# Designing a minibinder for a nuclear transport factor 2 family protein

Our target is a nuclear transport factor 2 family protein from Gammaproteobacteria.

Here is its sequence: MTEKNNLIIAQTLLQRLADAPSALSVCELFAEDVLWNIPGNEAAYPWIGKQRGKGAVTQFISESGKRLQRTHFEVHDILANERRAMIYGELAAIDLVTEKSMVTPFVITLDISNGLINSFLMMENSVAVSEASQVVPNRKP

And here is the 83-residue minibinder we start from: SELAEEQREYAVEAAERMARRLSGPRRRRFEERFEELQEEFEEADGEAREALERGPTEEDERALDRVIQRFTLKVISLILLNI

Structure prediction before any mutation:
């Protein structure tokens, strides 16, 4: 029963992200004090790194929507148990400032308690993401 | 399984909701792709159910669940590509 609910919560997260432009419906799935983490080069994008609170959700949706244009998103699997759900897939995007592309597999791990997501961890190829964020280096004098 | 069927039904409802939010050529392409996925599912679902009728095993039941889940994930992916 809880495993079924956790699978549905993960699927709902993806579908509400697809329905956005608004972050409000997405934020409803999260605990007020959620731990948010997308590990990587924290200088690359403002949503990279550990944050706490629903503000991380709104920042991710708003800032990534302005900066990146998604060109591919495929969900390979969703698995869950009594305490968490995991979403395995692949995405591609173009950074609209640098015009560089990123392609990466990803795993999103959601820890769920009392029907709300209290921990969000997105693992991805941080090298690909960091390189897409960087303008071509100029020659140094 | 009941879980796989519920996930499938939820994804179908979400796809129908997404179609209503699209217009013009984007909506037509979405609906055509969605119909293609439904036809693929119907064929694979029929084959999996025939295997169960011939002498169901635990593996046959898991194979049917994989068919249902494969369809569900493809529908979710289609929805997410169109945001």
């Amino acid at each position: 029963m809880t495993e079924k609910n956790n699978l549905i919560i993960a699927q709902t997260l993806l579908q509400r992200l697809a329905d956005a432009p608004s972050a409000l419906s997405v934020c409803e799935l999260f605990a007020e004090d959620v731990l948010w983490n997308i590990p990587g080069n924290e200088a690359a994008y403002p949503w990279i790194g550990k944050q706490r609170g629903k503000g991380a959700v709104t920042q991710f949706i708003s800032e990534s929507g302005k900066r990146l244009q998604r060109t591919h998103f495929e969900v390979h699997d969703i698995l869950a148990n009594e305490r968490r759900a995991m979403i395995y897939g692949e995405l591609a995007a173009i950074d609209l400032v640098t015009e560089k592309s990123m392609v990466t597999p990803f795993v999103i791990t959601l820890d769920i308690s009392n029907g709300l997501i209290n921990s969000f961890l997105m693992m991805e190829n941080s090298v690909a993401v960091s390189e897409a964020s960087q303008v071509v280096p100029n020659r140094k004098p | 399984s009941e879980l796989a069927e519920e996930q499938r039904e939820y994804a179908v409802e979400a796809a129908e909701r997404m179609a209503r939010r699209l217009s013009g050529p984007r909506r037509r392409r979405f609906e055509e792709r969605f119909e293609e996925l439904q036809e693929e599912f119907e064929e694979a679902d029929g084959e999996a159910r025939e295997a169960l009728e011939r002498g169901p095993t635990e593996e046959d039941e898991r194979a049917l669940d994989r068919v249902i889940q494969r369809f569900t994930l493809k529908v979710i992916s289609l929805i997410l590509l169109n945001i």

All the structures and binding effects that follow come from computation rather than measurement.

## Met18Arg

We begin with Met18Arg, in the binder's first helix, and the modelled interaction gets much stronger. The starting design cannot be placed reliably on the target, whereas this variant can. Yet the arginine only grazes the target's Ala18, so its contacts don't explain a gain this large. The variant becomes our baseline, the design on which further changes are made and against which they are judged.

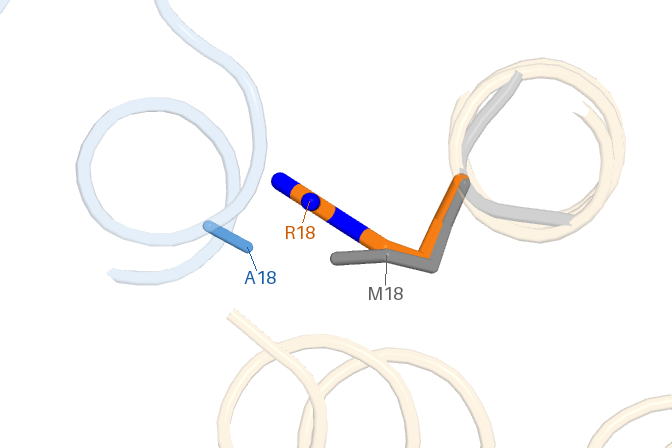
Met18Arg, with the old binder laid onto the new pose, showing the old side chain in gray, the new one in orange and target Ala18 in blue. The close-ups each come from a single predicted structure, whose polar contacts are dashed; the discussion ignores those that don't recur across predictions.

## Ala11His

Ala11His, in the same helix, gives a far poorer predicted binder. The alanine sits just within reach of target Gln15, and with histidine there the binder loses any dependable placement. Probably the helix lies too close to the target here to fit a ring. We keep the alanine.

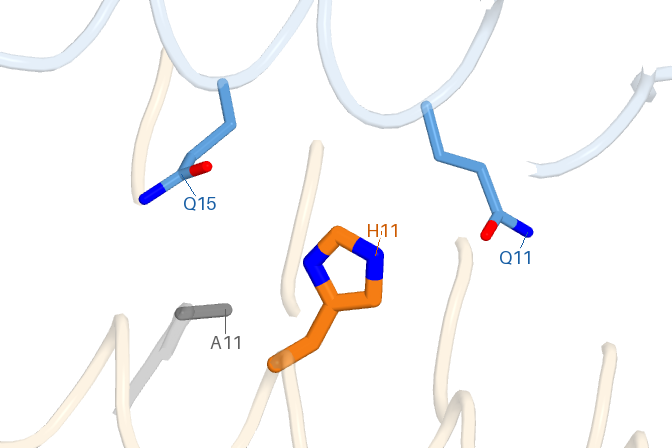
Ala11His beside target Gln11 and Gln15.

## Ser1Tyr, Asp65Glu and Leu80Glu

Now take Ser1Tyr at the binder's tip, with Asp65Glu and Leu80Glu in its third helix. Together they are predicted to be harmful. Positions 1 and 65 make no lasting contact before or after. Leu80 rests against the target's Leu17, Ala18 and Phe73, and its backbone hydrogen-bonds to Arg70. Glutamate forms a salt bridge with that arginine, but also lies against target Leu14, Ala18 and Phe73.

A charge in such greasy surroundings may cost more than the bridge repays. Contacts shift along the first helix too, though, and we can't blame any single change. The baseline stands.

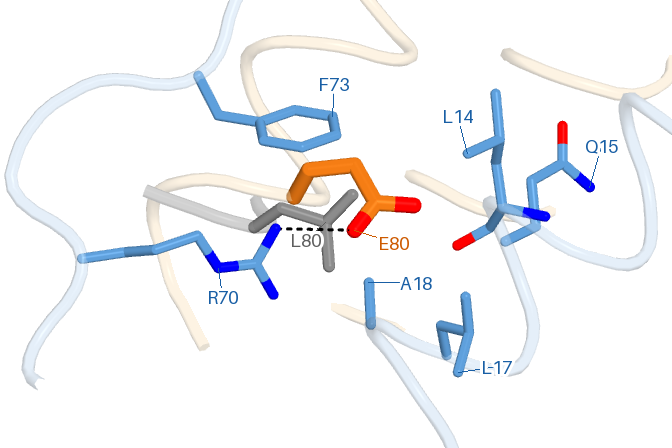
Leu80Glu among target Leu14, Leu17, Ala18, Arg70 and Phe73.

## Ser77Thr

With Ser77Thr, in the third helix, the modelled interaction gets weaker. Both residues hydrogen-bond to the backbone of target Val75, but threonine gives up serine's contact with Phe73. Nearby, binder Leu80 loses target Leu17, and binder Leu81 loses target Thr71. The extra methyl group seems to disturb a close fit, and serine stays.

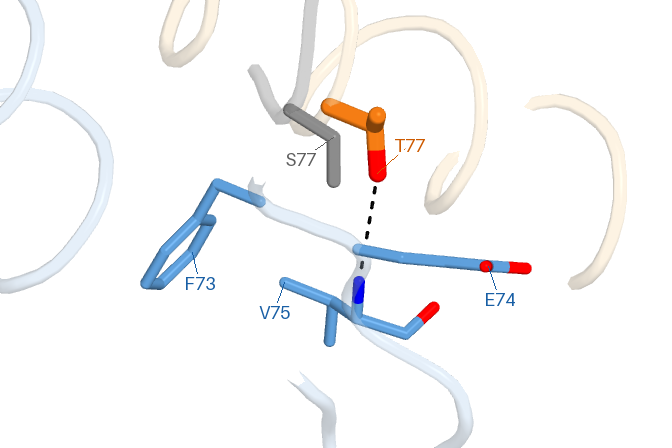
Ser77Thr next to target Phe73, Glu74 and Val75.

## Gln69His

Gln69His, earlier in that helix, makes a poorer predicted binder. Glutamine lies against target Leu7 and hydrogen-bonds to Gln11, while histidine does neither and merely brushes Ile78. The stiffer ring may be unable to follow glutamine's path. A salt bridge appears between binder Arg21 and target Asp19, but evidently doesn't make up the difference, so we drop the change.

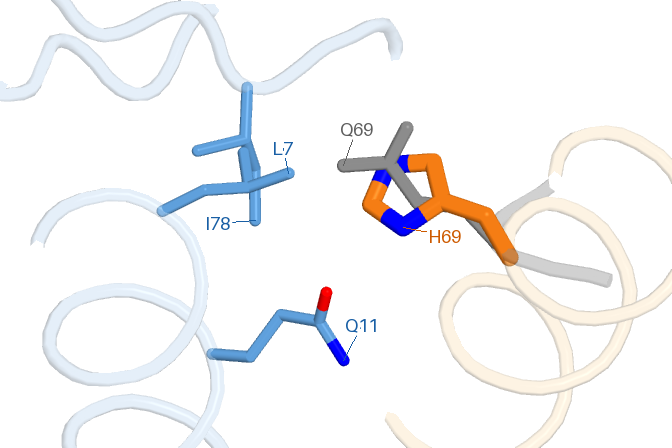
Gln69His with target Leu7, Gln11 and Ile78.

## Asp65Asn

Next is Asp65Asn, also in the third helix, and it is predicted to be helpful. It removes a negative charge at a position that has no consistent contact with the target either way. What moves is the first helix: binder Leu3 reaches target Lys4, binder Gln7 shifts from target Gln15 toward Gln11, and binder Ala14 leaves target Asp19. The effect may therefore be indirect. Asn65 joins the baseline.

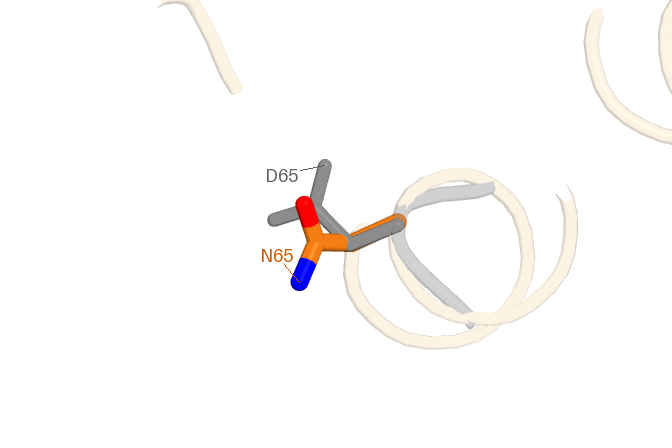
Asp65Asn, with the old binder laid onto the new pose and no target residue near enough to draw.

## Asn65Asp and Ile83Gln

Pair the reversal, Asn65Asp, with Ile83Gln at the binder's last residue, and predicted binding is about the same. Position 65 remains out of contact. Isoleucine has no regular partner in this baseline, but glutamine hydrogen-bonds to target Arg70 and to the backbone of Leu17 and Ala18. Since aspartate was the poorer choice at 65, those bonds plausibly offset its return. We keep the baseline as it is.

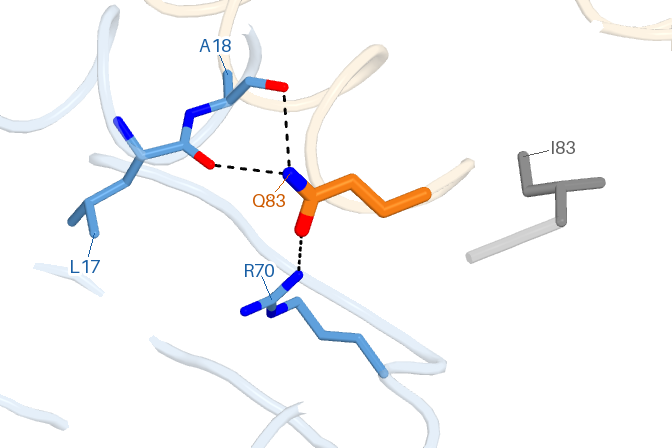
Ile83Gln near target Leu17, Ala18 and Arg70, with the old binder laid onto the new pose.

## Asp45Ala

In the second helix, Asp45Ala weakens the modelled interaction. Neither the aspartate nor the alanine is in sustained contact with the target, so the interface offers no explanation. The baseline is unchanged.

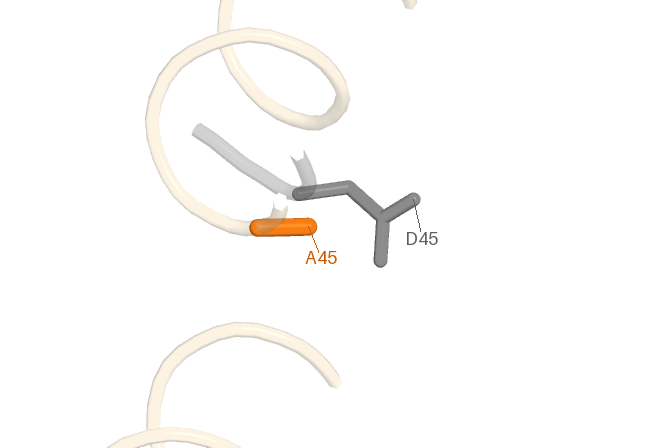
Asp45Ala, with no target residue close enough to show.

## Ala14Tyr, Gln69Tyr and Ser77Glu

This variant combines Ala14Tyr in the first helix with Gln69Tyr and Ser77Glu in the third, and it is a much poorer predicted binder. In the baseline, Ala14 touches target Gln15, Gln69 now has no stable partner, and Ser77 sits against target Glu74 while bonding to the backbone of Val75. The variant has no trustworthy bound arrangement at all.

Every replacement adds bulk, and the glutamate would put a negative charge near Glu74. Crowding and repulsion are both plausible, but we can't separate the changes, and none is kept.

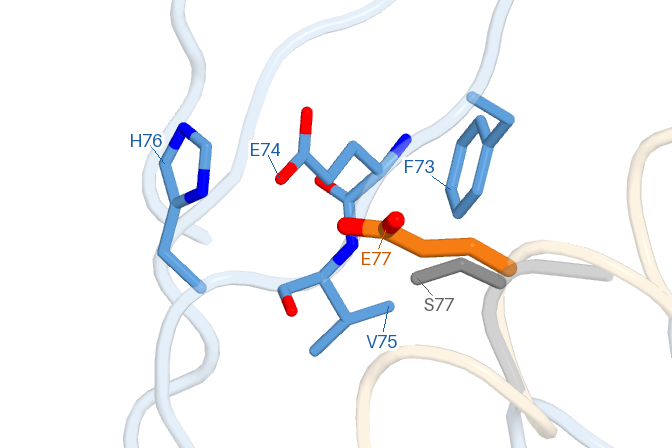
Ser77Glu by target Phe73, Glu74, Val75 and His76, with the variant laid onto the earlier design's pose.

## Tyr10Lys

Tyr10Lys, in the first helix, is predicted to be very harmful. The tyrosine spreads across Gln11, Thr12 and Gln15 on the target's helix and hydrogen-bonds to Thr12. Lysine manages only a glancing contact with Gln15, and binder Gln7 loses its hydrogen bonds to target Gln11. A flexible, charged chain apparently can't replace a broad ring tipped with a hydroxyl. Tyrosine stays.

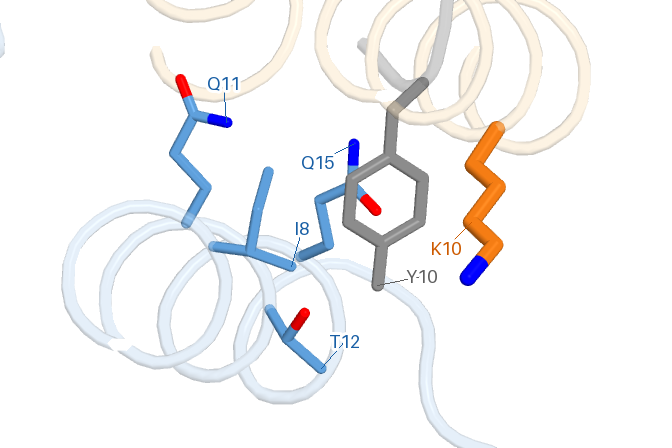
Tyr10Lys facing target Ile8, Gln11, Thr12 and Gln15.

## Gln69Leu

Back in the third helix, Gln69Leu strengthens the modelled interaction. Where the baseline's glutamine has no lasting contact, leucine settles against target Gln11. Binder Gln7 also moves its hydrogen bonds from target Gln11 to Thr12 and Gln15. With the target's Leu7 and Ile78 nearby, an aliphatic side chain may suit this spot better than the more polar glutamine or histidine. We carry Leu69 forward.

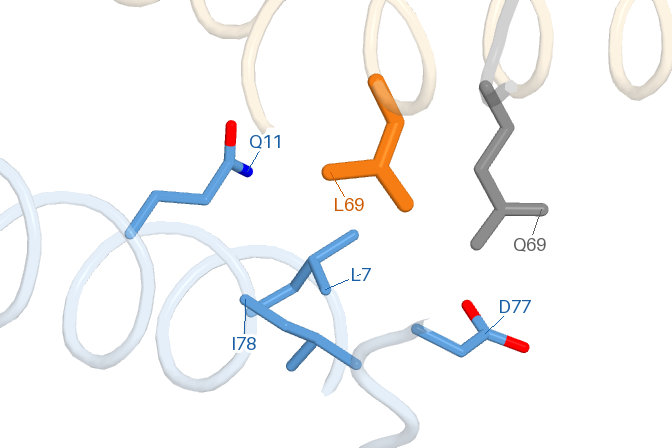
Gln69Leu amid target Leu7, Gln11, Asp77 and Ile78.

## Glu42Ala and Ile83Gln

Glu42Ala, in the second helix, comes with Ile83Gln at the chain's end, and the result is a better predicted binder. Position 42 stays out of the interface. Ile83 by now leans on target Ala18, and glutamine trades that for hydrogen bonds to Arg70 and the backbone of Leu17 and Ala18.

An amide can both donate and accept hydrogen bonds, which suits a site offering backbone groups beside an arginine. That fits our earlier look at Gln83, although Glu42Ala may contribute too. Both enter the baseline.

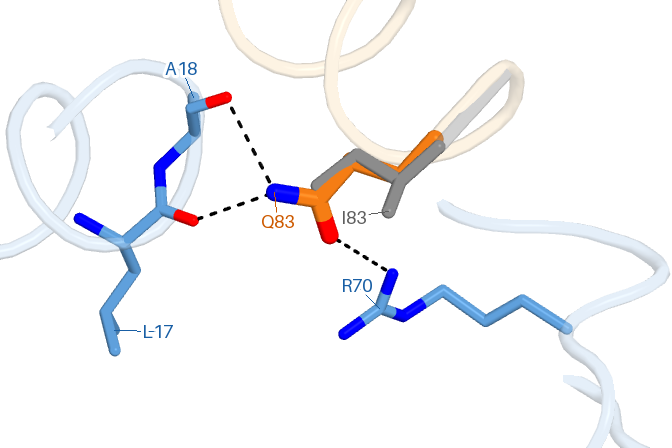
Ile83Gln with target Leu17, Ala18 and Arg70.

## Ala4Met, Asp45Ala and Glu53Arg

Now Ala4Met in the first helix joins Asp45Ala and Glu53Arg in the second, and the modelled interaction gets stronger. Ala4 hardly reaches target Ile8, whereas the longer methionine lies against Leu7, which binder Leu69 now touches as well. Positions 45 and 53 have no regular target partners before or after.

A small hydrophobic cluster around Leu7 is a reasonable explanation, especially as Asp45Ala alone was unfavorable earlier, but no variant isolates the methionine. All three changes go forward.

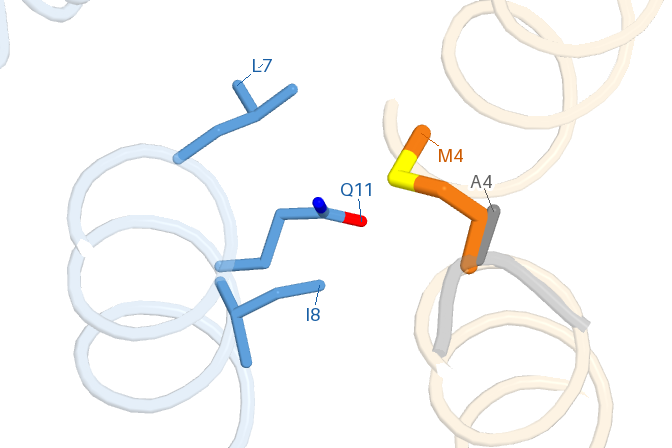
Ala4Met alongside target Leu7, Ile8 and Gln11.

## Tyr10Phe and Ala14Val

Together, Tyr10Phe and Ala14Val in the first helix make the modelled interaction much weaker. In this baseline Tyr10 contacts target Gln15 and Asp19, hydrogen-bonding to the latter. Phenylalanine lacks the hydroxyl and keeps only Gln15. Valine touches Asp19 just as alanine does.

The lost hydrogen bond is the visible suspect, but valine is also bulkier and less comfortable in a helix, so either change could matter. We take neither.

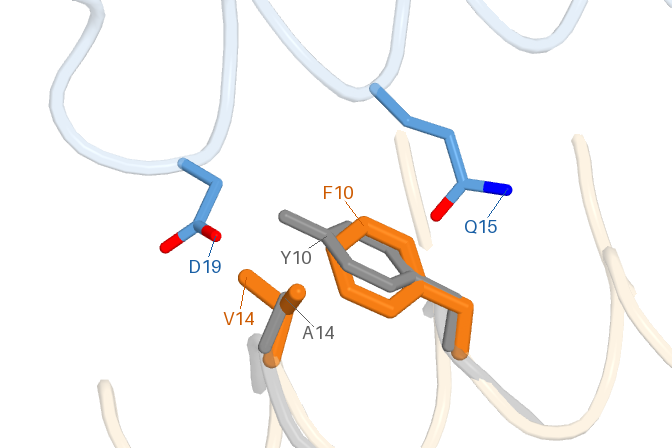
Tyr10Phe and Ala14Val opposite target Gln15 and Asp19.

## Leu80Val

Leu80Val, in the third helix, is predicted to be harmless, leaving us about level with the baseline. Valine retains target Ala18 and Phe73, loses Leu17, and rests against Arg70 in place of the backbone hydrogen bond. Binder Gln83 also picks up packing with target Ala18. The patch seems to accept a smaller hydrophobic residue, but with no clear gain, leucine stays.

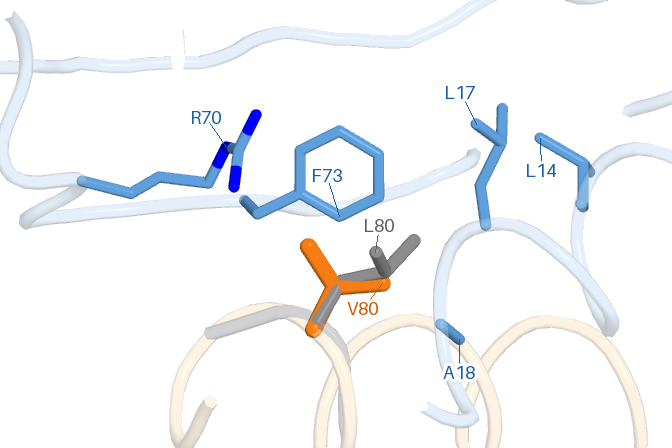
Leu80Val among target Leu14, Leu17, Ala18, Arg70 and Phe73.

## Leu3Trp

Near the start of the first helix, Leu3Trp gives a far poorer predicted binder. Leucine contacts target Ile8, and tryptophan reaches both Ile8 and Lys4. But consider its neighbors: binder Met4 loses target Leu7, and binder Gln7 loses both its contact with Ile8 and its hydrogen bond to Thr12. The large ring appears to make room at their expense, so we keep leucine.

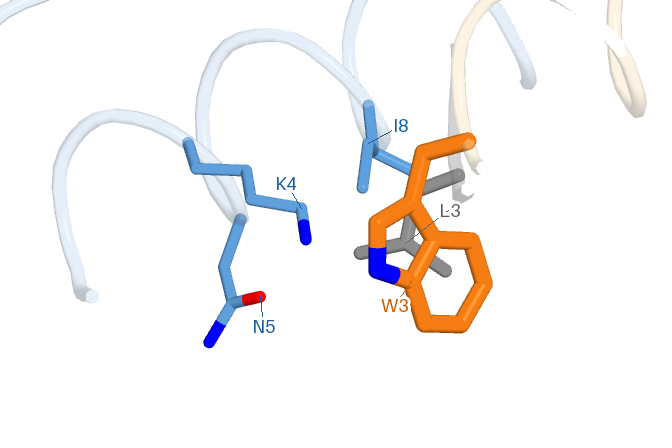
Leu3Trp near target Lys4, Asn5 and Ile8.

## Gln7Met and Leu80Val

Combining Gln7Met in the first helix with Leu80Val in the third is predicted to be strongly harmful. Gln7 lies against target Ile8 and Gln11 and hydrogen-bonds to Thr12 and Gln15. Methionine touches Ile8, Gln11 and Thr12, but the bonds are gone. Val80 makes the same contacts as before, while binder Ser77 loses target Glu74.

Because Leu80Val alone made little difference on this baseline, the loss points to Gln7Met, probably through the missing amide. The baseline holds.

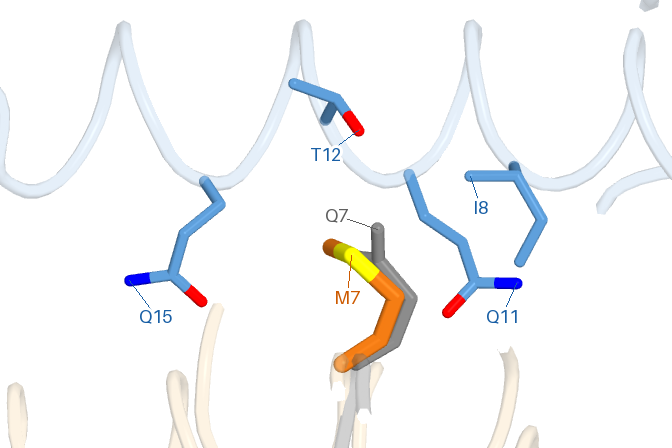
Gln7Met against target Ile8, Gln11, Thr12 and Gln15.

## The resulting design and what the target wants

Our best predicted binder, far ahead of the start, carries Ala4Met, Met18Arg, Glu42Ala, Asp45Ala, Glu53Arg, Asp65Asn, Gln69Leu and Ile83Gln.

Here is its sequence: SELMEEQREYAVEAAERRARRLSGPRRRRFEERFEELQEEFAEAAGEAREALRRGPTEEDERALNRVILRFTLKVISLILLNQ

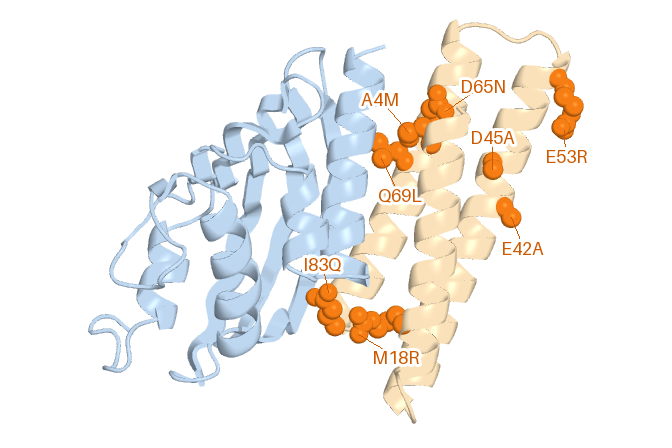
The whole final complex, with the target pale blue, the binder pale orange and side chains that differ from the start as orange spheres.

So what do the predictions favor? Along the binder's first helix, they favor moderately sized hydrophobic residues, Leu3 and Met4, against target Ile8 and Leu7, followed by hydrogen-bonding ones: Gln7 for target Thr12 and Gln15, and Tyr10 for target Asp19, which also forms a salt bridge with binder Arg17. Position 11 appears to need a small residue, and perhaps 14 does too.

Along the third helix, they favor aliphatic side chains spanning the target's helix and neighboring strand. Leu69 covers target Leu7 and Gln11, while the binder's Leu73, Ile76, Ile79 and Leu81 add packing that no variant tests. Leucine or valine serves at 80, beside target Ala18 and Phe73. Polar groups belong where the target offers backbone: a small serine at 77 for Val75, and a terminal glutamine at 83 for Leu17 and Ala18. The binder's Arg18 and Asn65 are favored as well, for reasons their own contacts don't reveal.

The predictions argue against large rings at binder positions 3 and 11, histidine at 69, extra bulk at 77, and giving up the amide at 7 or the tyrosine at 10. Less certainly, they also discourage a charge at 80, even one that gains a salt bridge.